Interviewer: Our target is the HTH-type transcriptional regulator RipA from Nocardioidaceae: MTGRTPAALVTKHLVEPHARSIDWHVHRKHELLWGFAGVRTVETEGIAWTLPPTAGLWVPAGVRHAGFAGAGARHYFTLVDPVRFPGQWDRPVLVAMPPVVRELLLHLRDATLSDAEREDAERAAMSLVKPVAGTGIALPTPTDPRARVVSAGLVENPADRRTTEQWAAEVGLSGRTLDRLFAGQTGMTFARWRVQARVRAAILLLADGQTATAVAHQVGYQTASAFVRAFRQTTGTTPGAYVAALRDRSPA

The starting binder is this nanobody: QLQLVESGGGLVQAGGSLRLSCTASGSTYFMGWFRQGPGKEREFVASIDVGNGTIYYADSVKGRFTISRDNAKNTLYLQMNSLKSEDTAVYYCAAISRSRFFDRLLHWGKGTRVTVSS

Computed backbone of the complex, before any changes:
Amino acid sequence: MTGRTPAALVTKHLVEPHARSIDWHVHRKHELLWGFAGVRTVETEGIAWTLPPTAGLWVPAGVRHAGFAGAGARHYFTLVDPVRFPGQWDRPVLVAMPPVVRELLLHLRDATLSDAEREDAERAAMSLVKPVAGTGIALPTPTDPRARVVSAGLVENPADRRTTEQWAAEVGLSGRTLDRLFAGQTGMTFARWRVQARVRAAILLLADGQTATAVAHQVGYQTASAFVRAFRQTTGTTPGAYVAALRDRSPA
Amino acid sequence: QLQLVESGGGLVQAGGSLRLSCTASGSTYFMGWFRQGPGKEREFVASIDVGNGTIYYADSVKGRFTISRDNAKNTLYLQMNSLKSEDTAVYYCAAISRSRFFDRLLHWGKGTRVTVSS
């Protein structure tokens, strides 16, 4: 239909039959990633993202990103015309994805919508996309090379029991300096960053189908109850509820 | 698993120069050099962020050492000029790579020895 107004929002469903790395790339449109089922991670400059089922990731036009999708992973992405919806963020942002937004984006996939119906639904969807502060899903990477080495070691082994002082010594720092670098460069103390890294690792292992008890031990908790407390403090929900929200009973 | 192979260490006179190499078997986000002198803790020397090209130097080597990377050979270089006796150490290559579930894995090389004689 060449004479009609082009769609400002285009939503596609991606199903990954095999595990796949997604190389660094960029779009001329804004991209909203949402509706994750299975293992899916996203990386932007300096931040690793793990998306909860109630959130999306807004990646502004021109921002480089990469990621990983596990076998059987499914998600939606919505490309947004930056001329019609310029947006207010120059950096990636976690956004709320309430049911009404998700249903509007799915509704917009109907090719029989009139231009007026489409434009009204597009405006409604975009007006309801709001940033979500304080989620435990983003894992910022420190910029100081010594702190980066420590952070990579904790990602490699989330169960690592070295103290702040022991980790600092590995890279020629005092514990006080390491904690200051983490606080200044990630917005959280080393101890809080470790909990966040452990919970992020836990989310990925749960999404891969491992039990909460097995995951708790793999990410460094002695008891399931300690794990559940850390997980809830970070994500706002229990591991069981989180897994239920991630999983879909689709026959696939 | 990512493999790191360092080379280029040796004996050199104070004021002299040496070039270290570290070849990675796969893709990295970060590569850098740390060193450990006799009776000392490991300390940072220099690094490069492979993605954005940002380079850091420790204050003790700034102006004397130059880090660079050959993307085609997947190799990190450390050009060490105006060497001093306090530069005597085992030099370790460090790299951060991506994995399936954890996007950043730390790798260390086995080290290459640099001895600066007076």

How does it sit on the target?

Designer: All structures and outcomes here are computed predictions, with nothing measured in the lab. Numbering runs sequentially along each chain, without an antibody scheme. The binder's Phe30, Phe34, Phe44, Ile96, Leu106 and Trp108 cover a target helix spanning Pro145 to Glu156, and its Asp49 pairs with target Arg148. The binder's long third loop reaches toward Glu43 and Phe68 on the target's strands, and Arg200 and Asp208 on another helix.

Interviewer: I'll name each binder residue, then its target partners. The first trial is Arg100Leu + Phe101Arg + Asp103Glu + Arg104Tyr. Arg100 touches Phe68 and pairs with Asp208, Phe101 contacts Val39 and Asp208, Asp103 pairs with Arg200 close to Glu43, and Arg104 hydrogen-bonds to Thr141. Does this improve or worsen predicted binding?

Designer: It improves it, and becomes the baseline that we build on. Tyr104 hydrogen-bonds to Glu43 and rests on Ala152, Glu103 meets Val155, and Leu100 and Arg101 graze Phe68. Binder Phe102 also gains target Leu204. The tyrosine's bond may help, but four simultaneous replacements leave the credit unassigned.

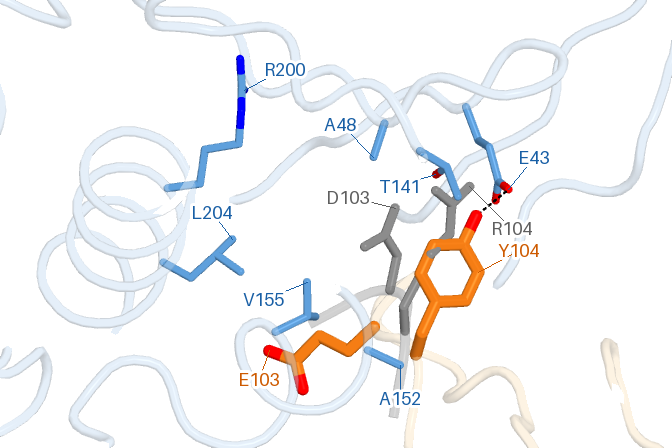
Arg104Tyr and Asp103Glu near target Glu43, Ala152 and Arg200, with old side chains gray, new ones orange and target residues blue. These views use one predicted model apiece and draw its polar contacts as dashes; the text follows the consensus of the predictions, so the two can differ.

Interviewer: Next is Phe30Leu + Tyr104Arg. Phe30 lies against Pro145, Arg148 and Val149, and Tyr104 has that Glu43 bond. Should this variant bind worse than the baseline?

Designer: Yes, far worse in the prediction, with no reliable placement on the target. The starting design accommodates Arg104, so I suspect the smaller residue at 30, though the surrounding loop differs now.

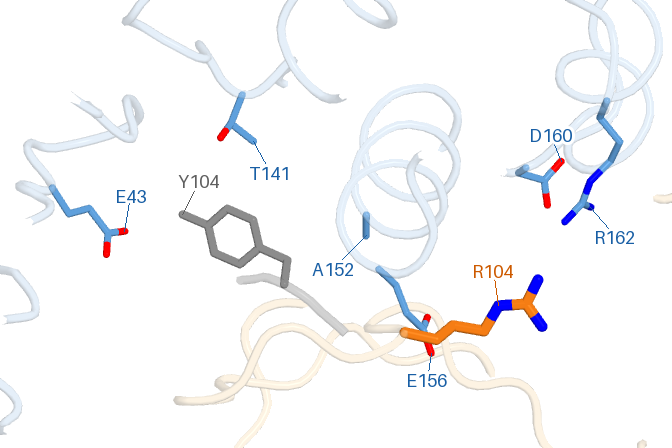
Tyr104Arg laid onto the earlier pose, near target Glu43, Thr141 and Ala152.

Interviewer: Arg98Asn + Tyr104Ala replaces two partners of target Glu43, one a salt bridge and one a hydrogen bond. Is it expected to enhance or reduce affinity?

Designer: It's expected to reduce it sharply. The pose becomes too uncertain to read, plausibly because both side chains holding that glutamate are shortened at once.

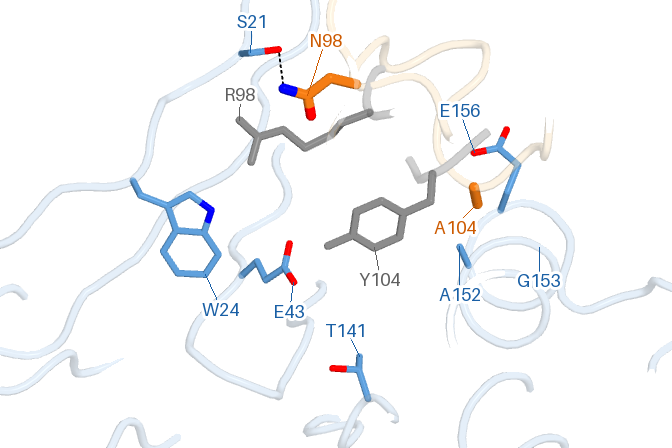
Tyr104Ala and Arg98Asn with target Trp24, Glu43 and Ala152.

Interviewer: In Phe30Trp + Ile96Tyr, both original residues lie on the target helix, Ile96 against Arg148 and Ala152. Does modelled binding get better or worse?

Designer: Much worse, and no dependable complex emerges. Larger rings may not fit against this helix, although either could be responsible.

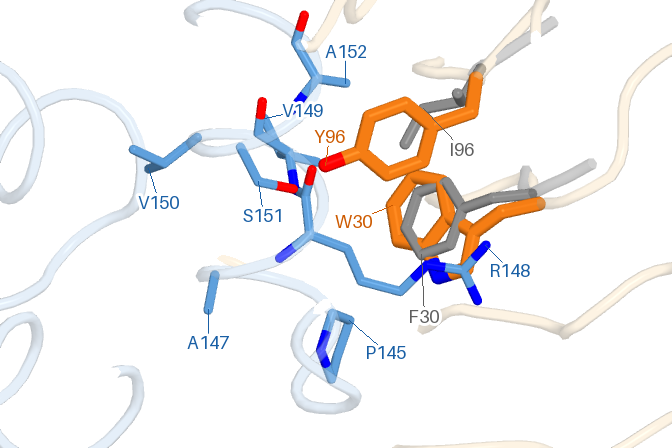
Phe30Trp and Ile96Tyr laid onto the earlier pose, beside target Pro145, Arg148, Val149 and Ala152.

Interviewer: Take Tyr29Asn + Ile96Thr + Tyr104Phe + Leu106Pro. Tyr29 skims Glu43 and Arg148, Ile96 and Tyr104 sit as before, and Leu106 covers Val149, Ala152 and Gly153, with a backbone hydrogen bond to Glu156. Should this bind worse?

Designer: Yes, the predicted loss is large, and the binder's position is unresolved. Phenylalanine lacks the hydroxyl for Glu43, proline cannot donate a backbone hydrogen bond, and threonine is less hydrophobic than isoleucine. Any of these could contribute.

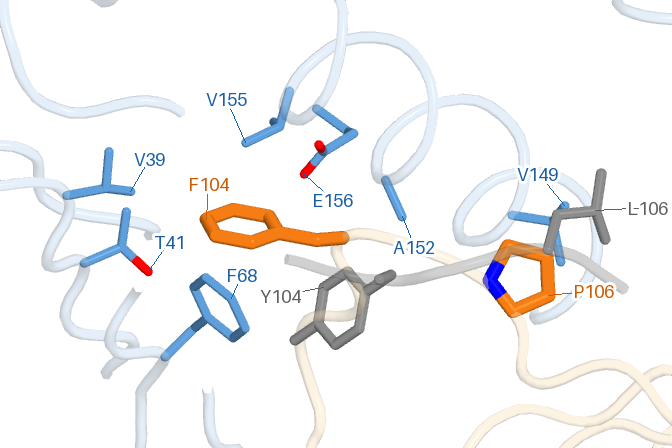
Tyr104Phe and Leu106Pro with target Val149, Ala152 and Glu156.

Interviewer: With Tyr29Ala + Leu105Arg, we replace that lightly engaged tyrosine and a leucine resting on target Glu156. Is affinity expected to rise or fall?

Designer: To rise, and both replacements enter the baseline. Arg105 keeps the contact with Glu156 and adds a salt bridge, while Ala29 only brushes Arg148. Binder Phe102 loses target Leu204. The new charge pair is the likeliest benefit, though it isn't isolated.

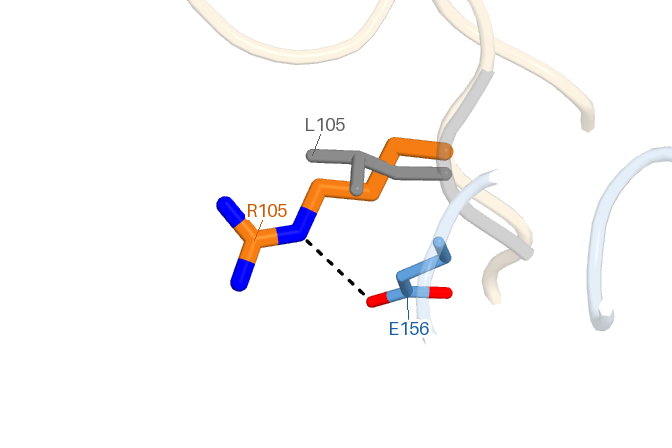
Leu105Arg beside target Glu156.

Interviewer: Now Arg98Lys + Leu100Tyr + Glu103Asp + Arg105Leu. Leu100 contacts Phe68, while Arg98, Glu103 and Arg105 pair with Glu43, Arg200 and Glu156 respectively. Does this help or hurt predicted binding?

Designer: It hurts. Lys98, Tyr100 and Asp103 keep those partners, but Leu105 can only lean against Glu156. Losing that salt bridge is a reasonable explanation, consistent with the previous trial.

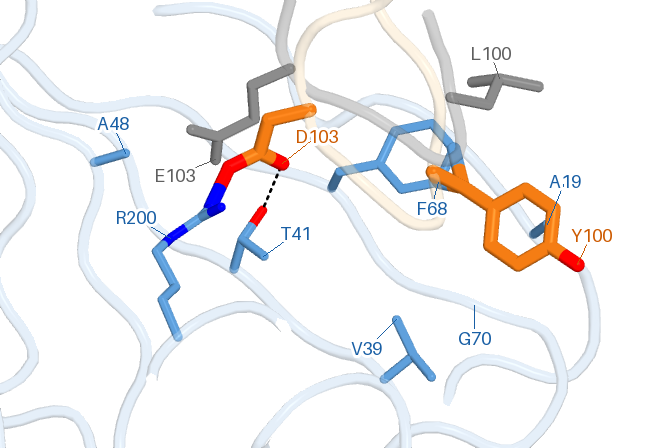
Glu103Asp and Leu100Tyr with target Thr41, Phe68 and Arg200.

Interviewer: What about Leu100Ile + Glu103Val? Leu100 sits on Phe68, and Glu103 pairs with Arg200 while lying near the like-charged Glu43. Should it bind worse than the baseline?

Designer: No, it's predicted to be about the same, so the baseline stays. Ile100 keeps Phe68, and Val103 makes only glancing contacts. Elsewhere, binder Phe34, Asn52 and Tyr56 gain contacts with target Arg146, Glu45 and Thr143. The Arg200 bridge looks dispensable, perhaps because those gains or relief from repulsion offset it.

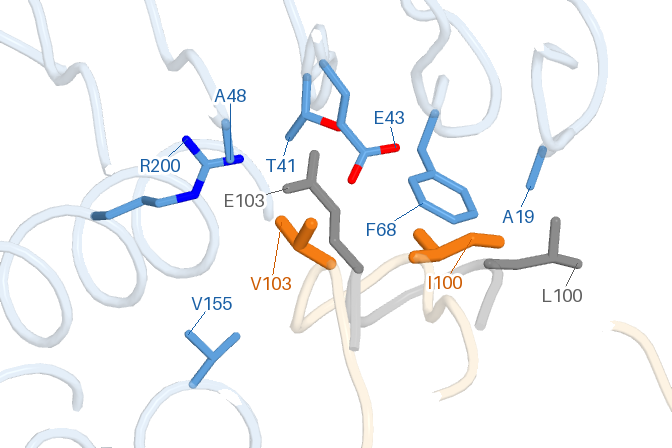
Glu103Val and Leu100Ile with target Glu43, Phe68 and Arg200.

Interviewer: Asp49Glu lengthens the acid paired with target Arg148. Is that expected to enhance or reduce affinity?

Designer: It's expected to reduce it. Glu49 keeps the salt bridge and adds packing against Arg148, so the contacts don't explain the loss. The shorter side chain may simply suit the spacing.

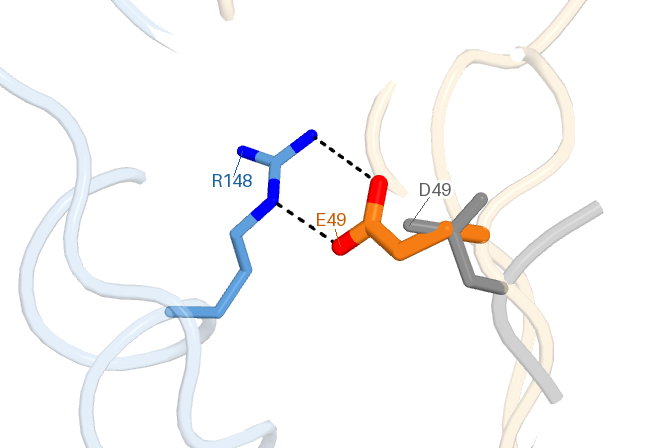
Asp49Glu beside target Arg148.

Interviewer: Ile96Arg changes the residue lying against target Arg148 and Ala152. Does computed binding improve or worsen?

Designer: It worsens greatly, leaving no trustworthy pose. A long, positive side chain probably disrupts the hydrophobic packing and repels Arg148.

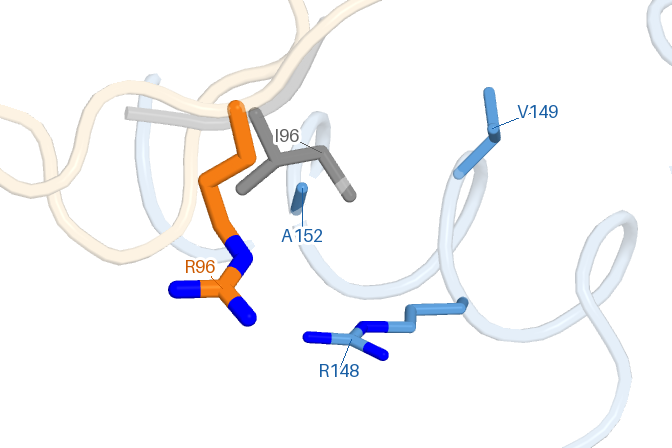
Ile96Arg laid onto the earlier pose, near target Arg148, Val149 and Ala152.

Interviewer: Ser99Gly changes a loop residue with no consistent target contact. Should this variant bind worse?

Designer: No, it's predicted to bind far better, and becomes the baseline. Gly99 has no steady contact either, but its neighbors shift. Arg101 gains a backbone hydrogen bond to Arg200 and packing against Leu204, and Phe102 gains Thr41. Glu103 loses both its Arg200 bridge and its closeness to Glu43, and Leu106 loses its bond to Glu156. Glycine permits backbone angles that serine disfavors, which may let the loop settle better.

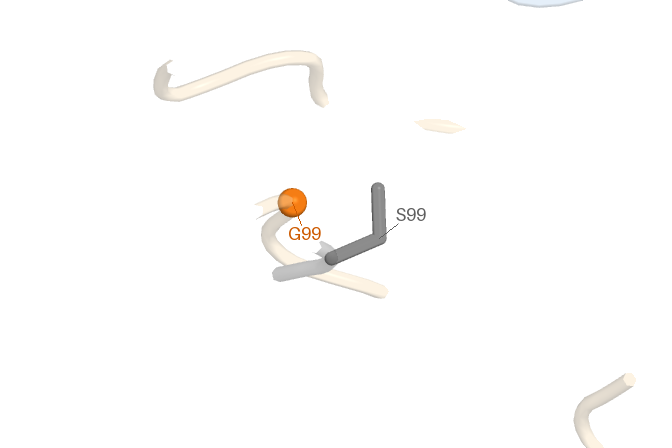
Ser99Gly, with no target residue close enough to be drawn.

Interviewer: Arg98Tyr replaces the arginine bridging to target Glu43. Do you expect higher or lower affinity?

Designer: Much lower. Tyr98 hydrogen-bonds to Glu43 and lies against it, but the charge pair is gone, as are the contacts that binder Arg101 and Phe102 have just gained. The positive charge probably helps position the whole loop.

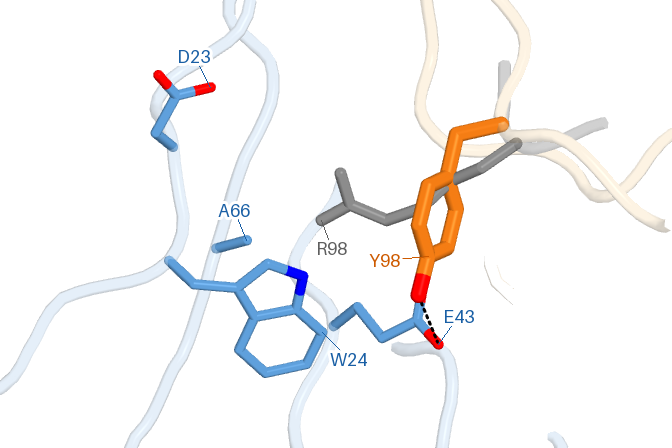
Arg98Tyr with target Asp23, Trp24, Glu43 and Ala66.

Interviewer: Consider Ser47Ile + Ile96His + Arg98Pro + Arg105His. Ser47 grazes Pro145, Ile96 sits on the helix, and the arginines pair with Glu43 and Glu156. Is predicted binding better or worse?

Designer: Far worse, without a credible docked arrangement. Removing both arginines while putting proline into the loop could explain it, but the effects can't be separated.

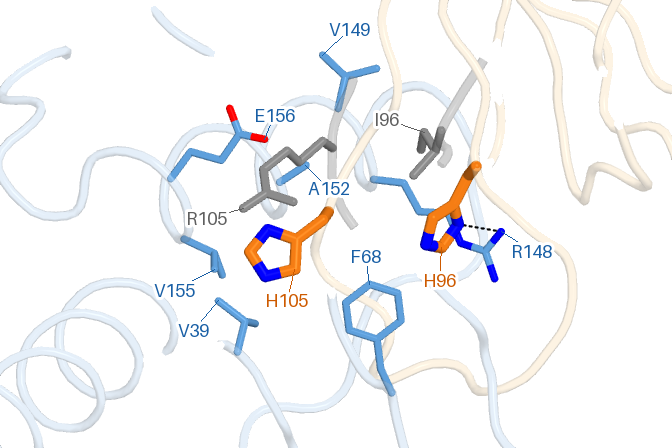
Arg105His and Ile96His with target Arg148, Ala152 and Glu156.

Interviewer: Next comes Asp49Glu + Tyr56Phe + Arg101Ile + Phe102Tyr. Asp49 pairs with Arg148, and Tyr56 rests on Pro145. Arg101 touches Thr41, Phe68 and Leu204, bonds to Arg200 and pairs with Asp208. Phe102 lies across Thr41 to Glu43 and Ala66 to Phe68. Should this bind worse?

Designer: Yes, much worse as modelled. Glu49 and Phe56 keep their partners, but Ile101 retains only Phe68, and Tyr102 leaves the strands for Leu204. The loop's lost grip is the likely cause, and Asp49Glu is already unfavorable alone.

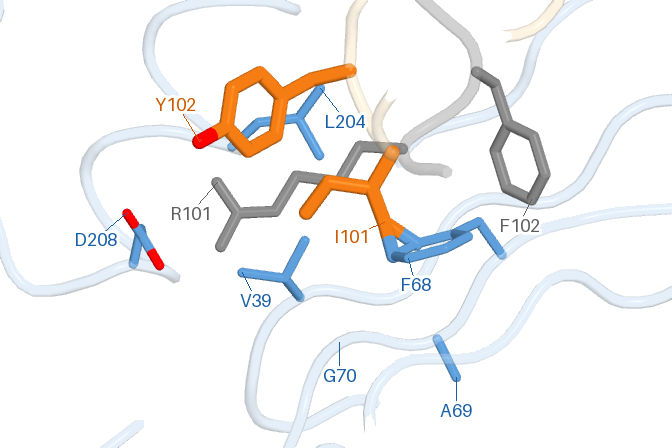
Phe102Tyr and Arg101Ile, with the old binder laid onto the new pose, near target Phe68, Leu204 and Asp208.

Interviewer: Phe102Arg alone replaces that ring on the target's strands. Is it expected to enhance or reduce affinity?

Designer: It's expected to reduce it. Arg102 pairs with Glu43 and touches Ala66 and Gly67, while Arg101 loses Arg200 and Leu204. An extra salt bridge apparently doesn't repay the ring's broad packing.

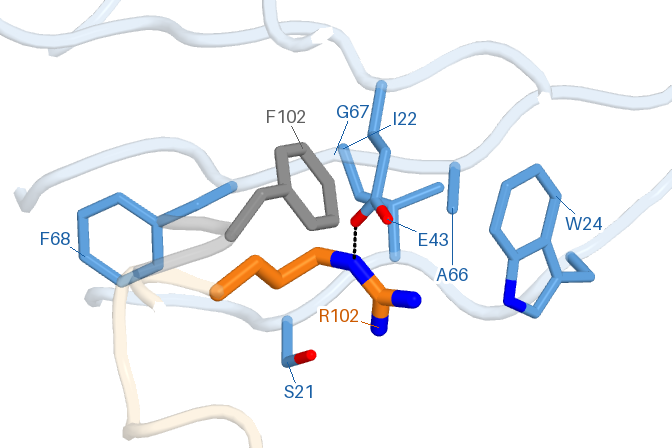
Phe102Arg with target Glu43, Ala66, Gly67 and Phe68.

Interviewer: How about Ala29Asp + Phe30Leu + Phe102Gly + Tyr104Arg? Ala29 brushes Arg148, Phe30 covers the helix, Phe102 covers the strands, and Tyr104 bonds to Glu43. Does predicted binding improve or worsen?

Designer: It worsens severely, and the placement is too doubtful to describe. Removing three aromatic rings probably weakens both parts of the interface.

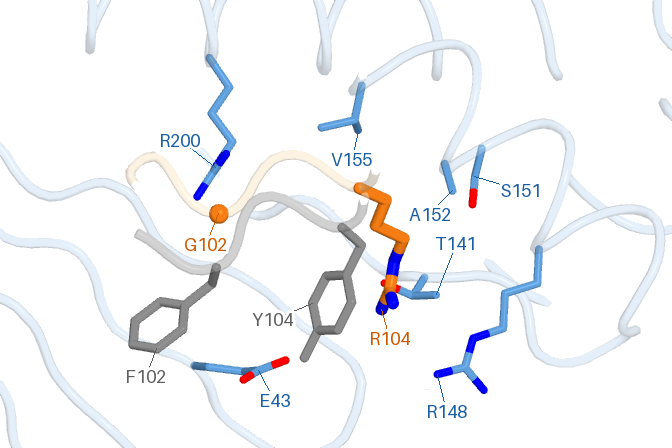
Phe102Gly and Tyr104Arg laid onto the earlier pose, near target Glu43, Ala152 and Arg200.

Interviewer: In Arg98Met + Leu106Lys, the original arginine pairs with target Glu43, and the leucine covers Val149, Ala152 and Gly153. Should this bind worse than the baseline?

Designer: Yes, it's predicted to be far worse. Met98 hardly reaches Glu43, and binder Arg101 and Phe102 lose some packing. Lys106 pairs with Glu170, but gives up Ala152 and approaches the positive Arg162. The missing charge at 98 echoes Arg98Tyr, though the lysine may also cost something.

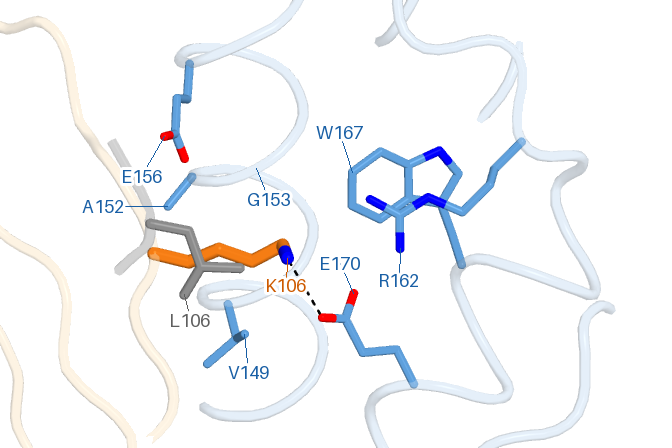
Leu106Lys with target Val149, Glu156, Arg162 and Glu170.

Interviewer: Which design comes out best overall?

Designer: The one carrying Tyr29Ala + Ser99Gly + Arg100Leu + Phe101Arg + Asp103Glu + Arg104Tyr + Leu105Arg. It has a confidently modelled interface and is predicted to bind far better than the start. Its sequence is: QLQLVESGGGLVQAGGSLRLSCTASGSTAFMGWFRQGPGKEREFVASIDVGNGTIYYADSVKGRFTISRDNAKNTLYLQMNSLKSEDTAVYYCAAISRGLRFEYRLHWGKGTRVTVSS

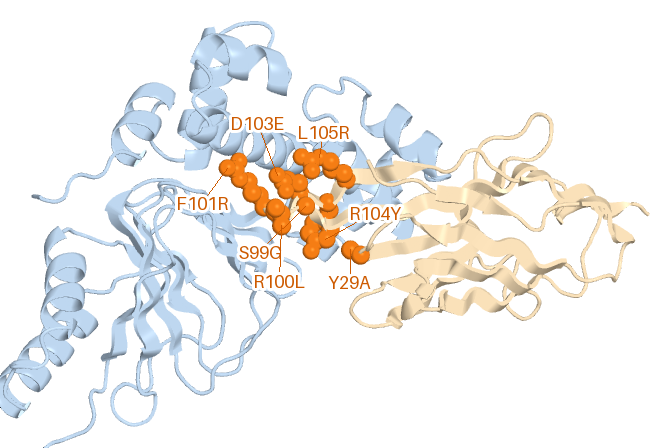
The whole final complex, with the target pale blue, the binder pale orange and side chains that differ from the start as orange spheres.

Interviewer: So what does this target want from a binder?

Designer: The predictions favor hydrophobic cover for the target helix around Pro145, Val149 and Ala152, supplied by binder Phe30, Ile96 and Leu106 alongside the unvaried Phe34, Phe44 and Trp108. Around that, they favor matched charges: binder Asp49 for target Arg148, and binder Arg98, Arg101 and Arg105 for target Glu43, Asp208 and Glu156. In the binder's loop, they favor glycine at 99, phenylalanine at 102 against the strands, and tyrosine at 104 bonding to Glu43. Positions 29, 100 and 103 look more forgiving.

Single replacements argue against a longer acid at 49, arginine at 96 or 102, and tyrosine in place of the charge at 98. Combined replacements warn, less specifically, against resizing Phe30, removing Tyr104's hydroxyl, or putting proline or lysine at 106.